Biochemist: This site on bacterial 6-carboxy-5,6,7,8-tetrahydropterin synthase mixes hydrophobic side chains with charged ones. How does a binder cover the greasy parts without burying charges that lack a partner? We start from a 93-residue minibinder.

Target: MSKIRITKEFSFEMAHALRNYDGPCRNIHGHSYKLFVTIIGEPKQDDADPKNGMLMDFGALKKLVNTEIVDKYDHSVVVYKNDERLPEMQKLFENIIIEAKQPTCENLVSDFASTINTRLPDNLSVFSIKLYETATSYAEWYASDNPTE

Starting binder: DAEIERRLNEIDDLLLQLHALKPSQKKERKELQEIIAARQREVAQLLGAPAHVFEFIAGTRAEIANGGPFAPVAYKLDLVLFKLRFMLKKRQQ

Modelled complex:
Amino acid sequence: MSKIRITKEFSFEMAHALRNYDGPCRNIHGHSYKLFVTIIGEPKQDDADPKNGMLMDFGALKKLVNTEIVDKYDHSVVVYKNDERLPEMQKLFENIIIEAKQPTCENLVSDFASTINTRLPDNLSVFSIKLYETATSYAEWYASDNPTE
Amino acid sequence: DAEIERRLNEIDDLLLQLHALKPSQKKERKELQEIIAARQREVAQLLGAPAHVFEFIAGTRAEIANGGPFAPVAYKLDLVLFKLRFMLKKRQQ
């Protein structure tokens, strides 16, 4: 049976603060993120199933990623828990997300892969996550780079 | 909202100048911090900012007046600029 990949694109607006720039740091960064989620598995082959021929309903994939990622991070300010500036940020911003690691594109994409894999049905898995922080800059996570064996 | 964006761009340029000042330029640093904070308050008024934003700006201005350390104060001024831009962007959606 063939394994098929499906991909869905998402967008959200997020700002982040990175602890300890070398030298004067001018501004906290905001980005328009593009998120590509690719799932892999075998499509259903059952004529009695209303989802026959599908790997996963795109509506279900949309709901999963929106619930676990997009709705959480959209219009938020993401800050590393050890950033000593966090108390001041909390005085000014209402929607702060505190992360256990620096909120770099690399760390975010890795965390997103873990979150989605945990929520997927056992017969499906994340093939890859791509997260653009600008039109030309992105980080990727691939399952082949990160075997669970 | 073009006027608010123009004022925010001017404040951004002032913050660039502030970060370029050397530690030996203490008087210039303090004077520029005061100008930036005053202009940020004006933009906050134009945006109809909530009370906690004005309280943050006032606290920062008090730190500047009391000779507070440069890097923490400059950071608070960067934070306020980002908050005001965030508010403008949200208003435009």
């Amino acid at each position: 049976m063939s394994k098929i990949r499906i991909t869905k694109e998402f967008s959200f607006e997020m700002a982040h603060a990175l602890r300890n720039y070398d030298g004067p740091c001018r501004n906290i960064h905001g980005h328009s993120y593009k998120l590509f989620v690719t799932i892999i598995g075998e499509p259903k082959q059952d004529d009695a199933d209303p989802k026959n021929g599908m790997l996963m309903d795109f509506g279900a994939l949309k709901k999963l990623v929106n619930t676990e990622i997009v709705d959480k991070y959209d219009h938020s300010v993401v800050v590393y828990k050890n950033d000593e500036r966090l108390p001041e940020m909390q005085k000014l911003f209402e929607n702060i997300i505190i992360e256990a690691k620096q909120p770099t594109c690399e760390n975010l994409v890795s965390d997103f892969a873990s979150t989605i894999n945990t929520r997927l049905p056992d017969n499906l898995s994340v093939f890859s996550i791509k997260l653009y922080e600008t039109a030309t800059s992105y980080a990727e996570w691939y399952a082949s780079d990160n075997p669970t064996e | 909202d073009a006027e608010i964006e123009r004022r925010l761009n001017e404040i951004d340029d002032l913050l660039l100048q502030l970060h370029a000042l050397k530690p030996s330029q203490k008087k210039e640093r303090k004077e520029l911090q005061e100008i930036i904070a005053a202009r940020q308050r004006e933009v906050a008024q134009l945006l109809g900012a909530p009370a906690h934003v004005f309280e943050f700006i006032a606290g920062t201005r008090a730190e500047i007046a009391n000779g507070g350390p440069f890097a923490p104060v400059a950071y608070k001024l960067d934070l306020v600029l980002f908050k005001l831009r965030f508010m403008l962007k949200k208003r435009q959606q």

Structural biologist: We can compare each design with the best one so far, the reference. Every structure and binding outcome we discuss is computed rather than measured.

Biochemist: The first binder mutation is F to Y at position 86, in helix 4, where the ring only grazes the target's H75.

Structural biologist: It ranks about level with the start, which remains the reference. The tyrosine rests against H75 and hydrogen-bonds to its backbone, but that bond may only repay the cost of taking the hydroxyl out of water.

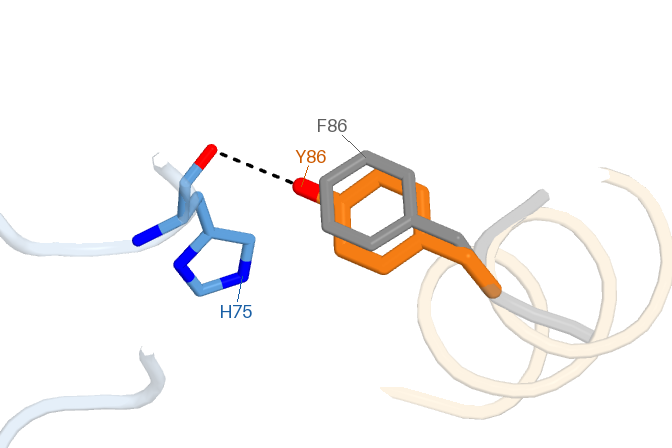
F to Y at position 86 beside target H75, with the old side chain gray, the new one orange and target residues blue. In every panel, a dashed line is a polar contact in that particular model; the text follows the consensus of the predictions, so the two can differ.

Biochemist: What about L to M at position 79? This helix 4 leucine touches target I28, E88, M89 and L92.

Structural biologist: Predicted affinity rises, and this becomes the reference. Methionine keeps only I28 and M89 of those partners, so the contacts alone don't explain the gain. Its flexible, unbranched chain may fit with less strain.

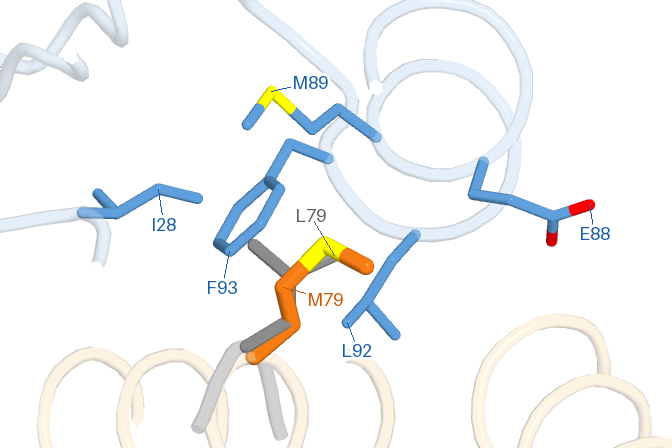
L to M at position 79, with target I28, E88, M89, L92 and F93.

Biochemist: On the same helix, Y75 lies against target R85. What happens with Y to F at position 75?

Structural biologist: The mutation is predicted to be tolerated, without a gain, so it is set aside. The ring keeps R85 and adds target N27 and M89, suggesting that the hydroxyl is dispensable.

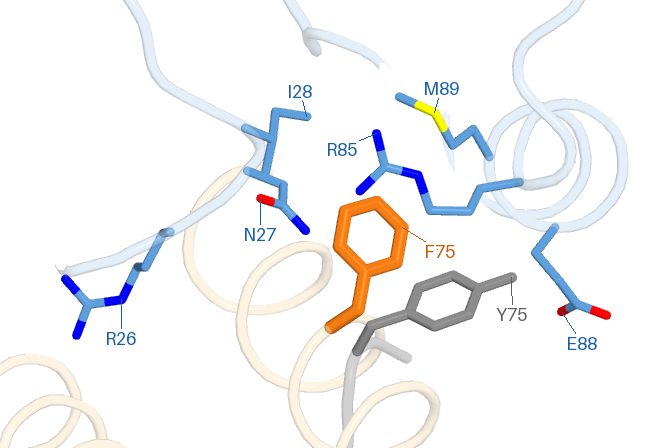
Y to F at position 75, with target residues including N27, R85 and M89.

Biochemist: And L to D at position 16, in helix 1, where leucine has no consistent contact with the target?

Structural biologist: Predicted affinity holds steady, and the reference stands. Aspartate forms a salt bridge with target R26, but water probably competes well for both charges.

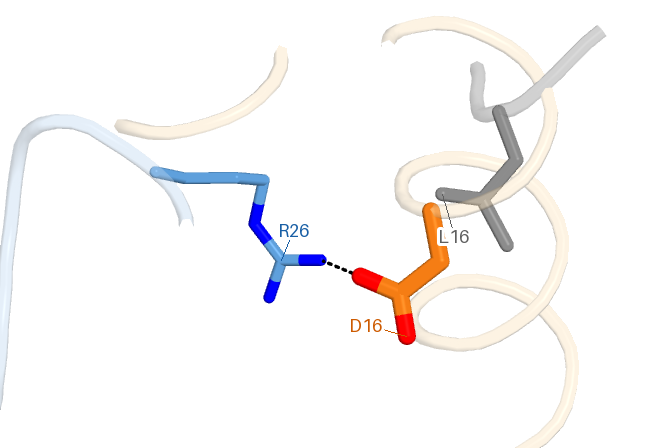
L to D at position 16, beside target R26.

Biochemist: Now a pair in helix 4: F to M at position 82 and K to A at position 83. F82 meets target A15, I28, H29 and F93, while K83 lies along target L92 and F93 and pairs with E94.

Structural biologist: The design scores level with the reference, and neither mutation is kept. M82 trades target I28 for G30. A83 retains the hydrophobic neighbours but loses the salt bridge, and binder H52 loses its hydrogen bond to E94 too. The two mutations could be neutral or could offset each other.

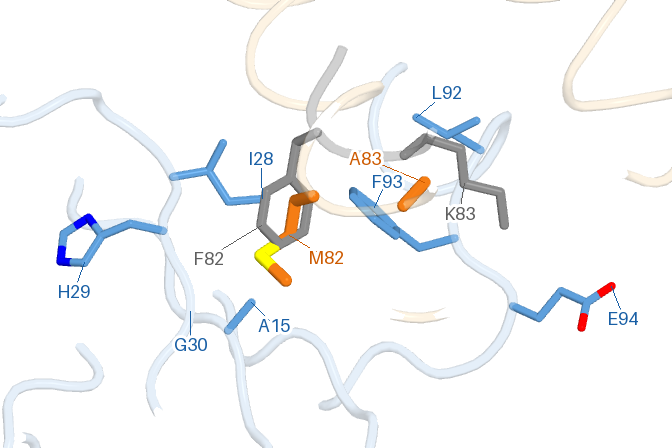
F to M at position 82 and K to A at position 83, with target A15, I28, H29, G30, L92, F93 and E94.

Biochemist: In helix 3, F56 contacts target E88, K91 and L92. How does F to Q at position 56 fare?

Structural biologist: Predicted affinity falls sharply, so phenylalanine stays. No reliable bound arrangement emerges, leaving no new contacts to describe. The ring probably covers L92 and the hydrocarbon stretches of the two charged side chains, a job that suits a polar amide poorly.

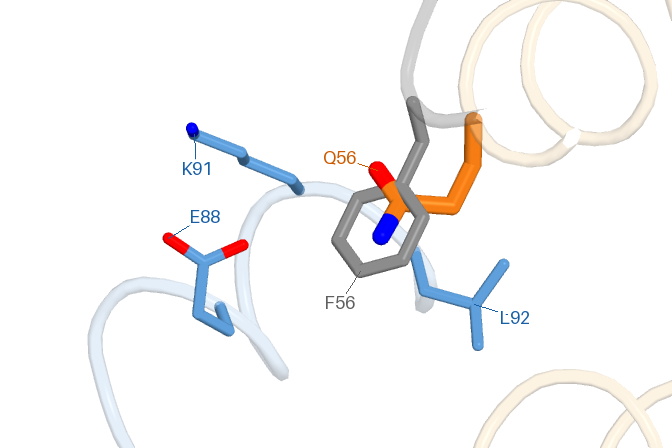
F to Q at position 56, with target E88, K91 and L92.

Biochemist: Suppose Y to F at position 75 comes with F to L at position 82. The tyrosine touches target R85, and F82 touches target A15, I28, H29 and F93.

Structural biologist: This scores above the reference, and both mutations carry forward. F75 reaches target N27, I28, R85 and M89, while binder L82 keeps all its partners but H29. Binder M79 also gains target L92 and F93. Since F75 alone makes little difference, the leucine appears responsible, at least alongside F75. A smaller, branched side chain may let helix 4 settle more snugly.

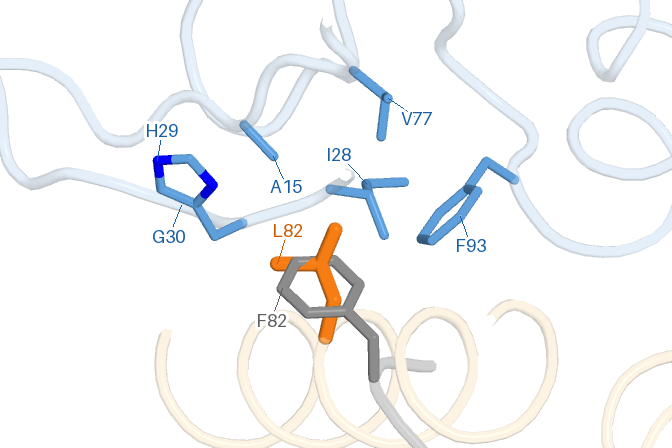
F to L at position 82, with target residues including A15, I28, H29 and F93.

Biochemist: What does L to M at position 15 do? That helix 1 leucine just brushes target R26.

Structural biologist: The ranking hardly moves, and leucine is retained. Methionine makes equally little contact with R26. Binder K89 gains a hydrogen bond to target S32, with no evident benefit.

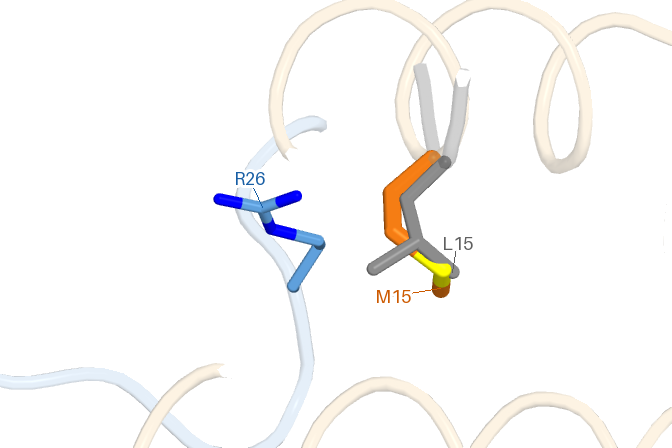
L to M at position 15, near target R26.

Biochemist: Then L to V at position 82, where leucine sits against target A15, I28 and F93?

Structural biologist: Predicted affinity increases, making this the reference. Valine keeps those neighbours and regains target H29. Binder F86 adds contact with target E13 and a backbone hydrogen bond to H75, and binder L15 meets target R26, though binder K89 loses its salt bridge to E13. The shorter side chain plausibly lets the surrounding surfaces draw together.

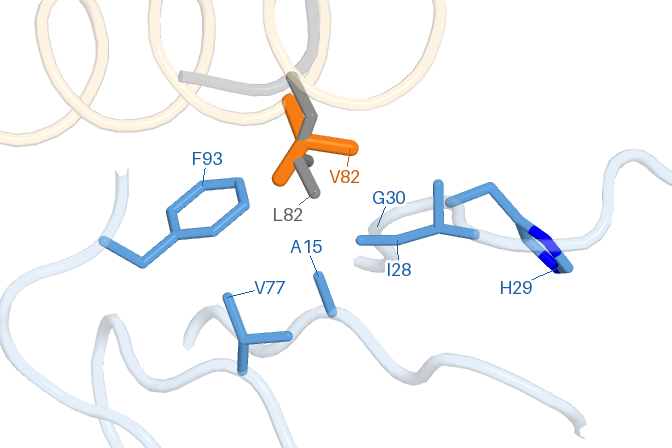
L to V at position 82, with target residues including A15, I28, H29 and F93.

Biochemist: Nearby in helix 4, V80 scarcely reaches target L92. What about V to I at position 80?

Structural biologist: It ranks about the same and isn't adopted. Isoleucine also only skims L92, so this position seems peripheral.

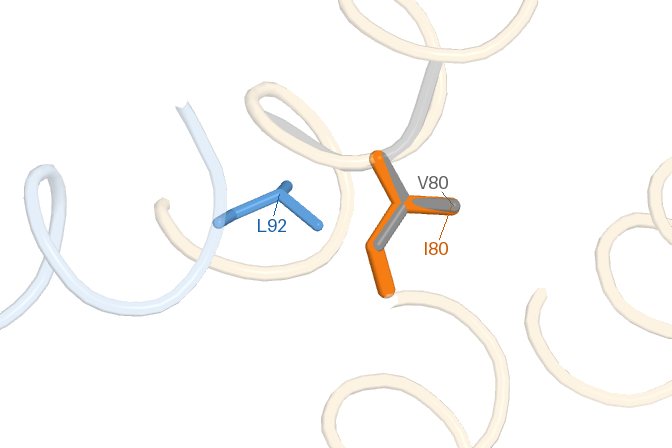
V to I at position 80, near target L92.

Biochemist: Consider K to F at position 83. The lysine touches target L92 and F93 and forms a salt bridge with E94.

Structural biologist: Predicted affinity is essentially unchanged, so lysine stays. The ring contacts L92 and F93, but E94 loses both the salt bridge and its hydrogen bond from binder H52. Together with the alanine design, this suggests that the charge is optional.

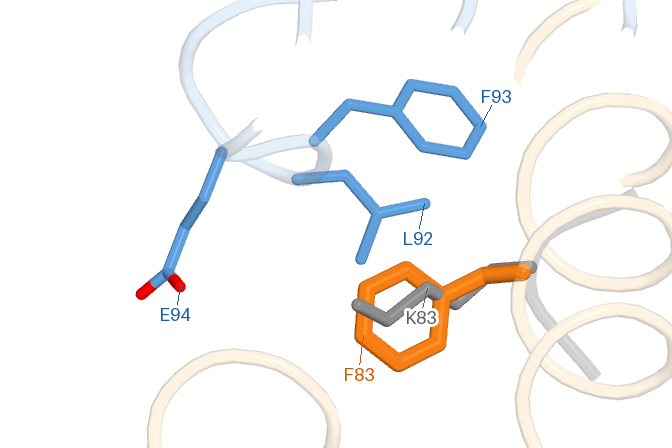
K to F at position 83, with target L92, F93 and E94.

Biochemist: How about L to D at position 16 with F to M at position 86? L16 now grazes target R26. F86 lies against target E13, M14, A15, H75 and S76, with that backbone hydrogen bond.

Structural biologist: The pair is predicted to be tolerated, leaving the reference in place. D16 again pairs with R26. M86 touches target A15, H75, S76 and V77 without the hydrogen bond, while binder K89 bonds to target E13 and S32. Polar gains may balance the loss of the ring.

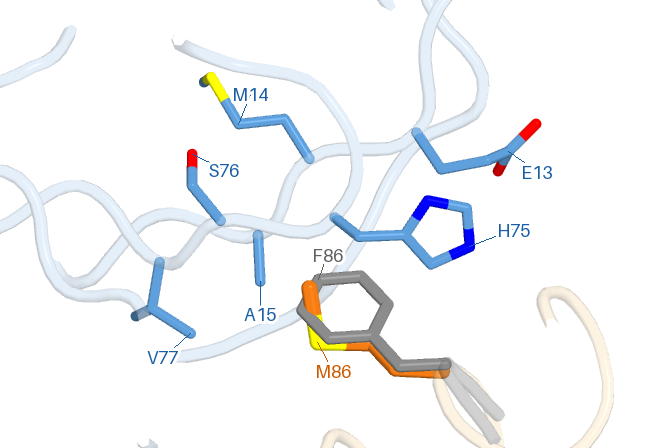
F to M at position 86, with target E13, M14, A15, H75, S76 and V77.

Biochemist: D78, in helix 4, leans on target R26. What follows from D to E at position 78?

Structural biologist: The design scores on a par with the reference and is not kept. Glutamate still touches R26 and hydrogen-bonds to the backbone of target N27 and I28. Binder H19 loses contact with R26, perhaps cancelling any benefit of the longer reach.

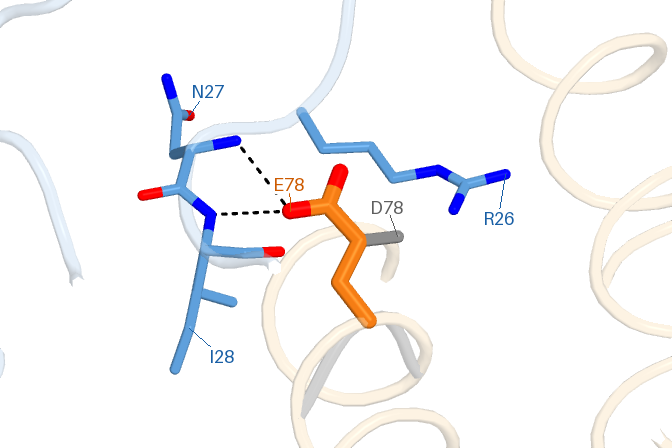
D to E at position 78, with target R26, N27 and I28.

Biochemist: Take H to Y at position 52 with D to Q at position 78. H52, in helix 3, touches target L92 and hydrogen-bonds to its backbone and to E94, while D78 contacts target R26.

Structural biologist: Predicted affinity stays about where it is, as does the reference. Y52 touches L92 and E94, keeping only the hydrogen bond to E94. Q78 contacts target I28 and bonds to its backbone, while binder K83 loses its salt bridge. It looks like an even exchange of polar interactions.

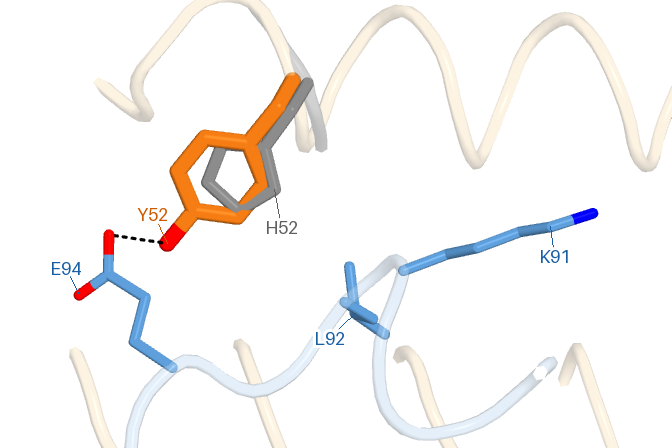
H to Y at position 52, with target K91, L92 and E94.

Biochemist: And Q to S at position 93, at the binder's tail, which lightly touches target D74 and H75?

Structural biologist: It ranks neither better nor worse, so glutamine remains. Serine has no lasting target contact, implying that this residue contributes little.

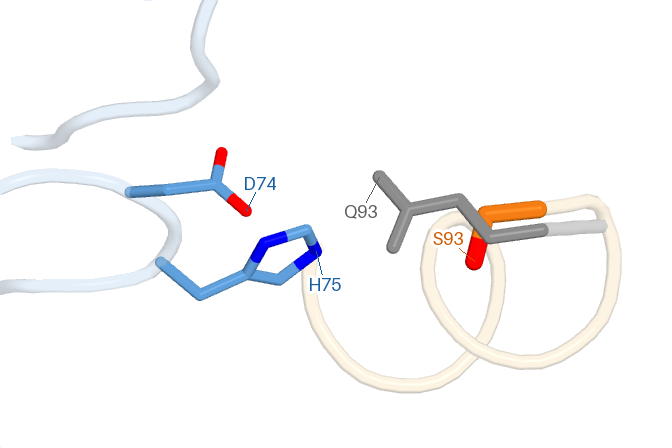
Q to S at position 93, near target D74 and H75.

Biochemist: What about F to L at position 56 with F to W at position 86? F56 covers target E88, K91 and L92, and F86 meets target E13, M14, A15, H75 and S76.

Structural biologist: That design scores far below the reference and is dropped. L56 retains only L92. W86 adds target V77 and F93 but loses E13 and the backbone bond to H75. The glutamine design makes loss of the F56 ring a reasonable suspect, but tryptophan's bulk could also matter, and this pair cannot separate them.

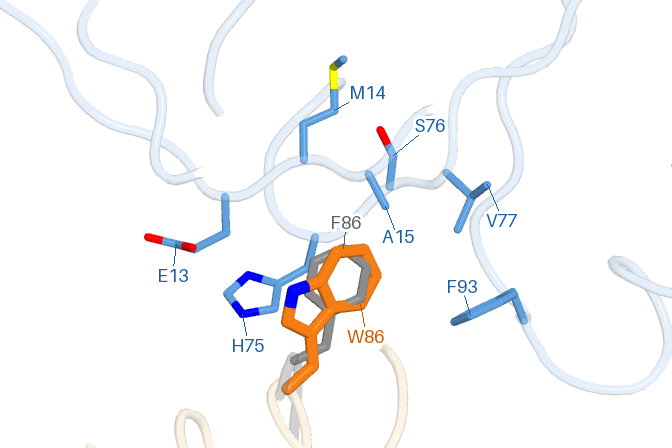
F to W at position 86, with target E13, M14, A15, H75, S76, V77 and F93.

Biochemist: How does V to W at position 82 fare with K to H at position 90? Valine contacts target A15, I28, H29 and F93, and K90, also in helix 4, touches target H75.

Structural biologist: Predicted affinity decreases, and the reference holds. H90 still meets H75, but W82 touches only target H29 and G30, and binder F86 loses its backbone hydrogen bond. The large indole may prop the helix away, which would fit the gains with smaller residues there, though neither mutation is isolated.

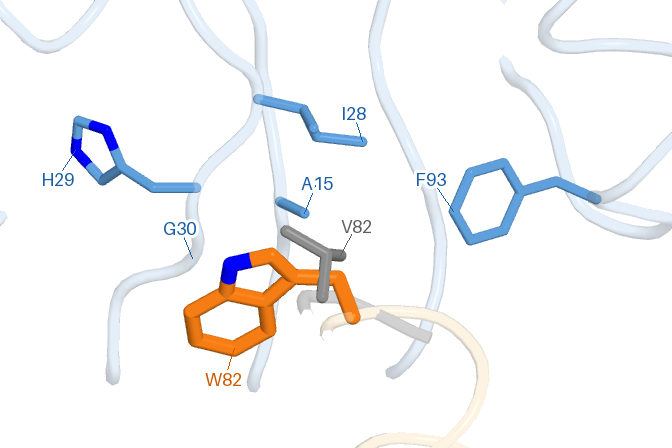
V to W at position 82, with target A15, I28, H29, G30 and F93.

Biochemist: Which design ranks best overall?

Structural biologist: The one carrying Y to F at position 75, L to M at position 79 and F to V at position 82. It ranks far better than the start, and its interface is predicted with confidence.

Best binder: DAEIERRLNEIDDLLLQLHALKPSQKKERKELQEIIAARQREVAQLLGAPAHVFEFIAGTRAEIANGGPFAPVAFKLDMVLVKLRFMLKKRQQ

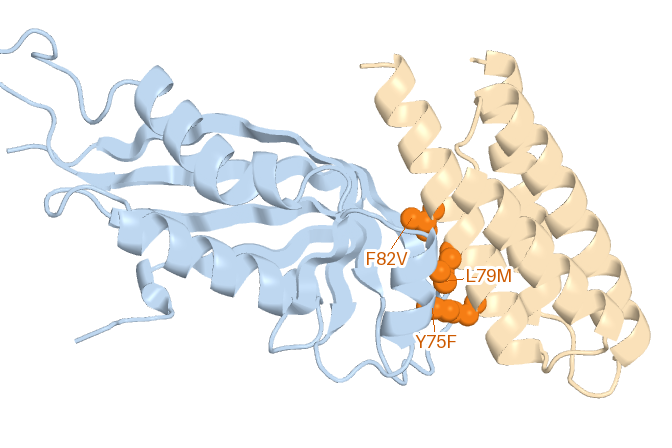
The whole final complex, with the target pale blue, the binder pale orange and side chains that differ from the start as orange spheres.

Biochemist: So what does this target want from a binder?

Structural biologist: The predictions favor a closely fitted hydrophobic face on helix 4. That means a small, branched residue at position 82 against target A15, I28, H29 and F93, and flexible methionine at 79 against target I28, M89, L92 and F93. Either phenylalanine or tyrosine serves at 75, and F86 extends the face toward target H75. On helix 3, they favor keeping phenylalanine at 56 over target E88, K91 and L92.

Around that core, binder D12, K76 and K83 pair with target R26, E88 and E94, respectively, but adding salt bridges or hydrogen bonds brings no clear predicted gain. The predictions argue against a polar replacement at 56 and, less certainly because those mutations come in pairs, against leucine there or tryptophan at 82 or 86.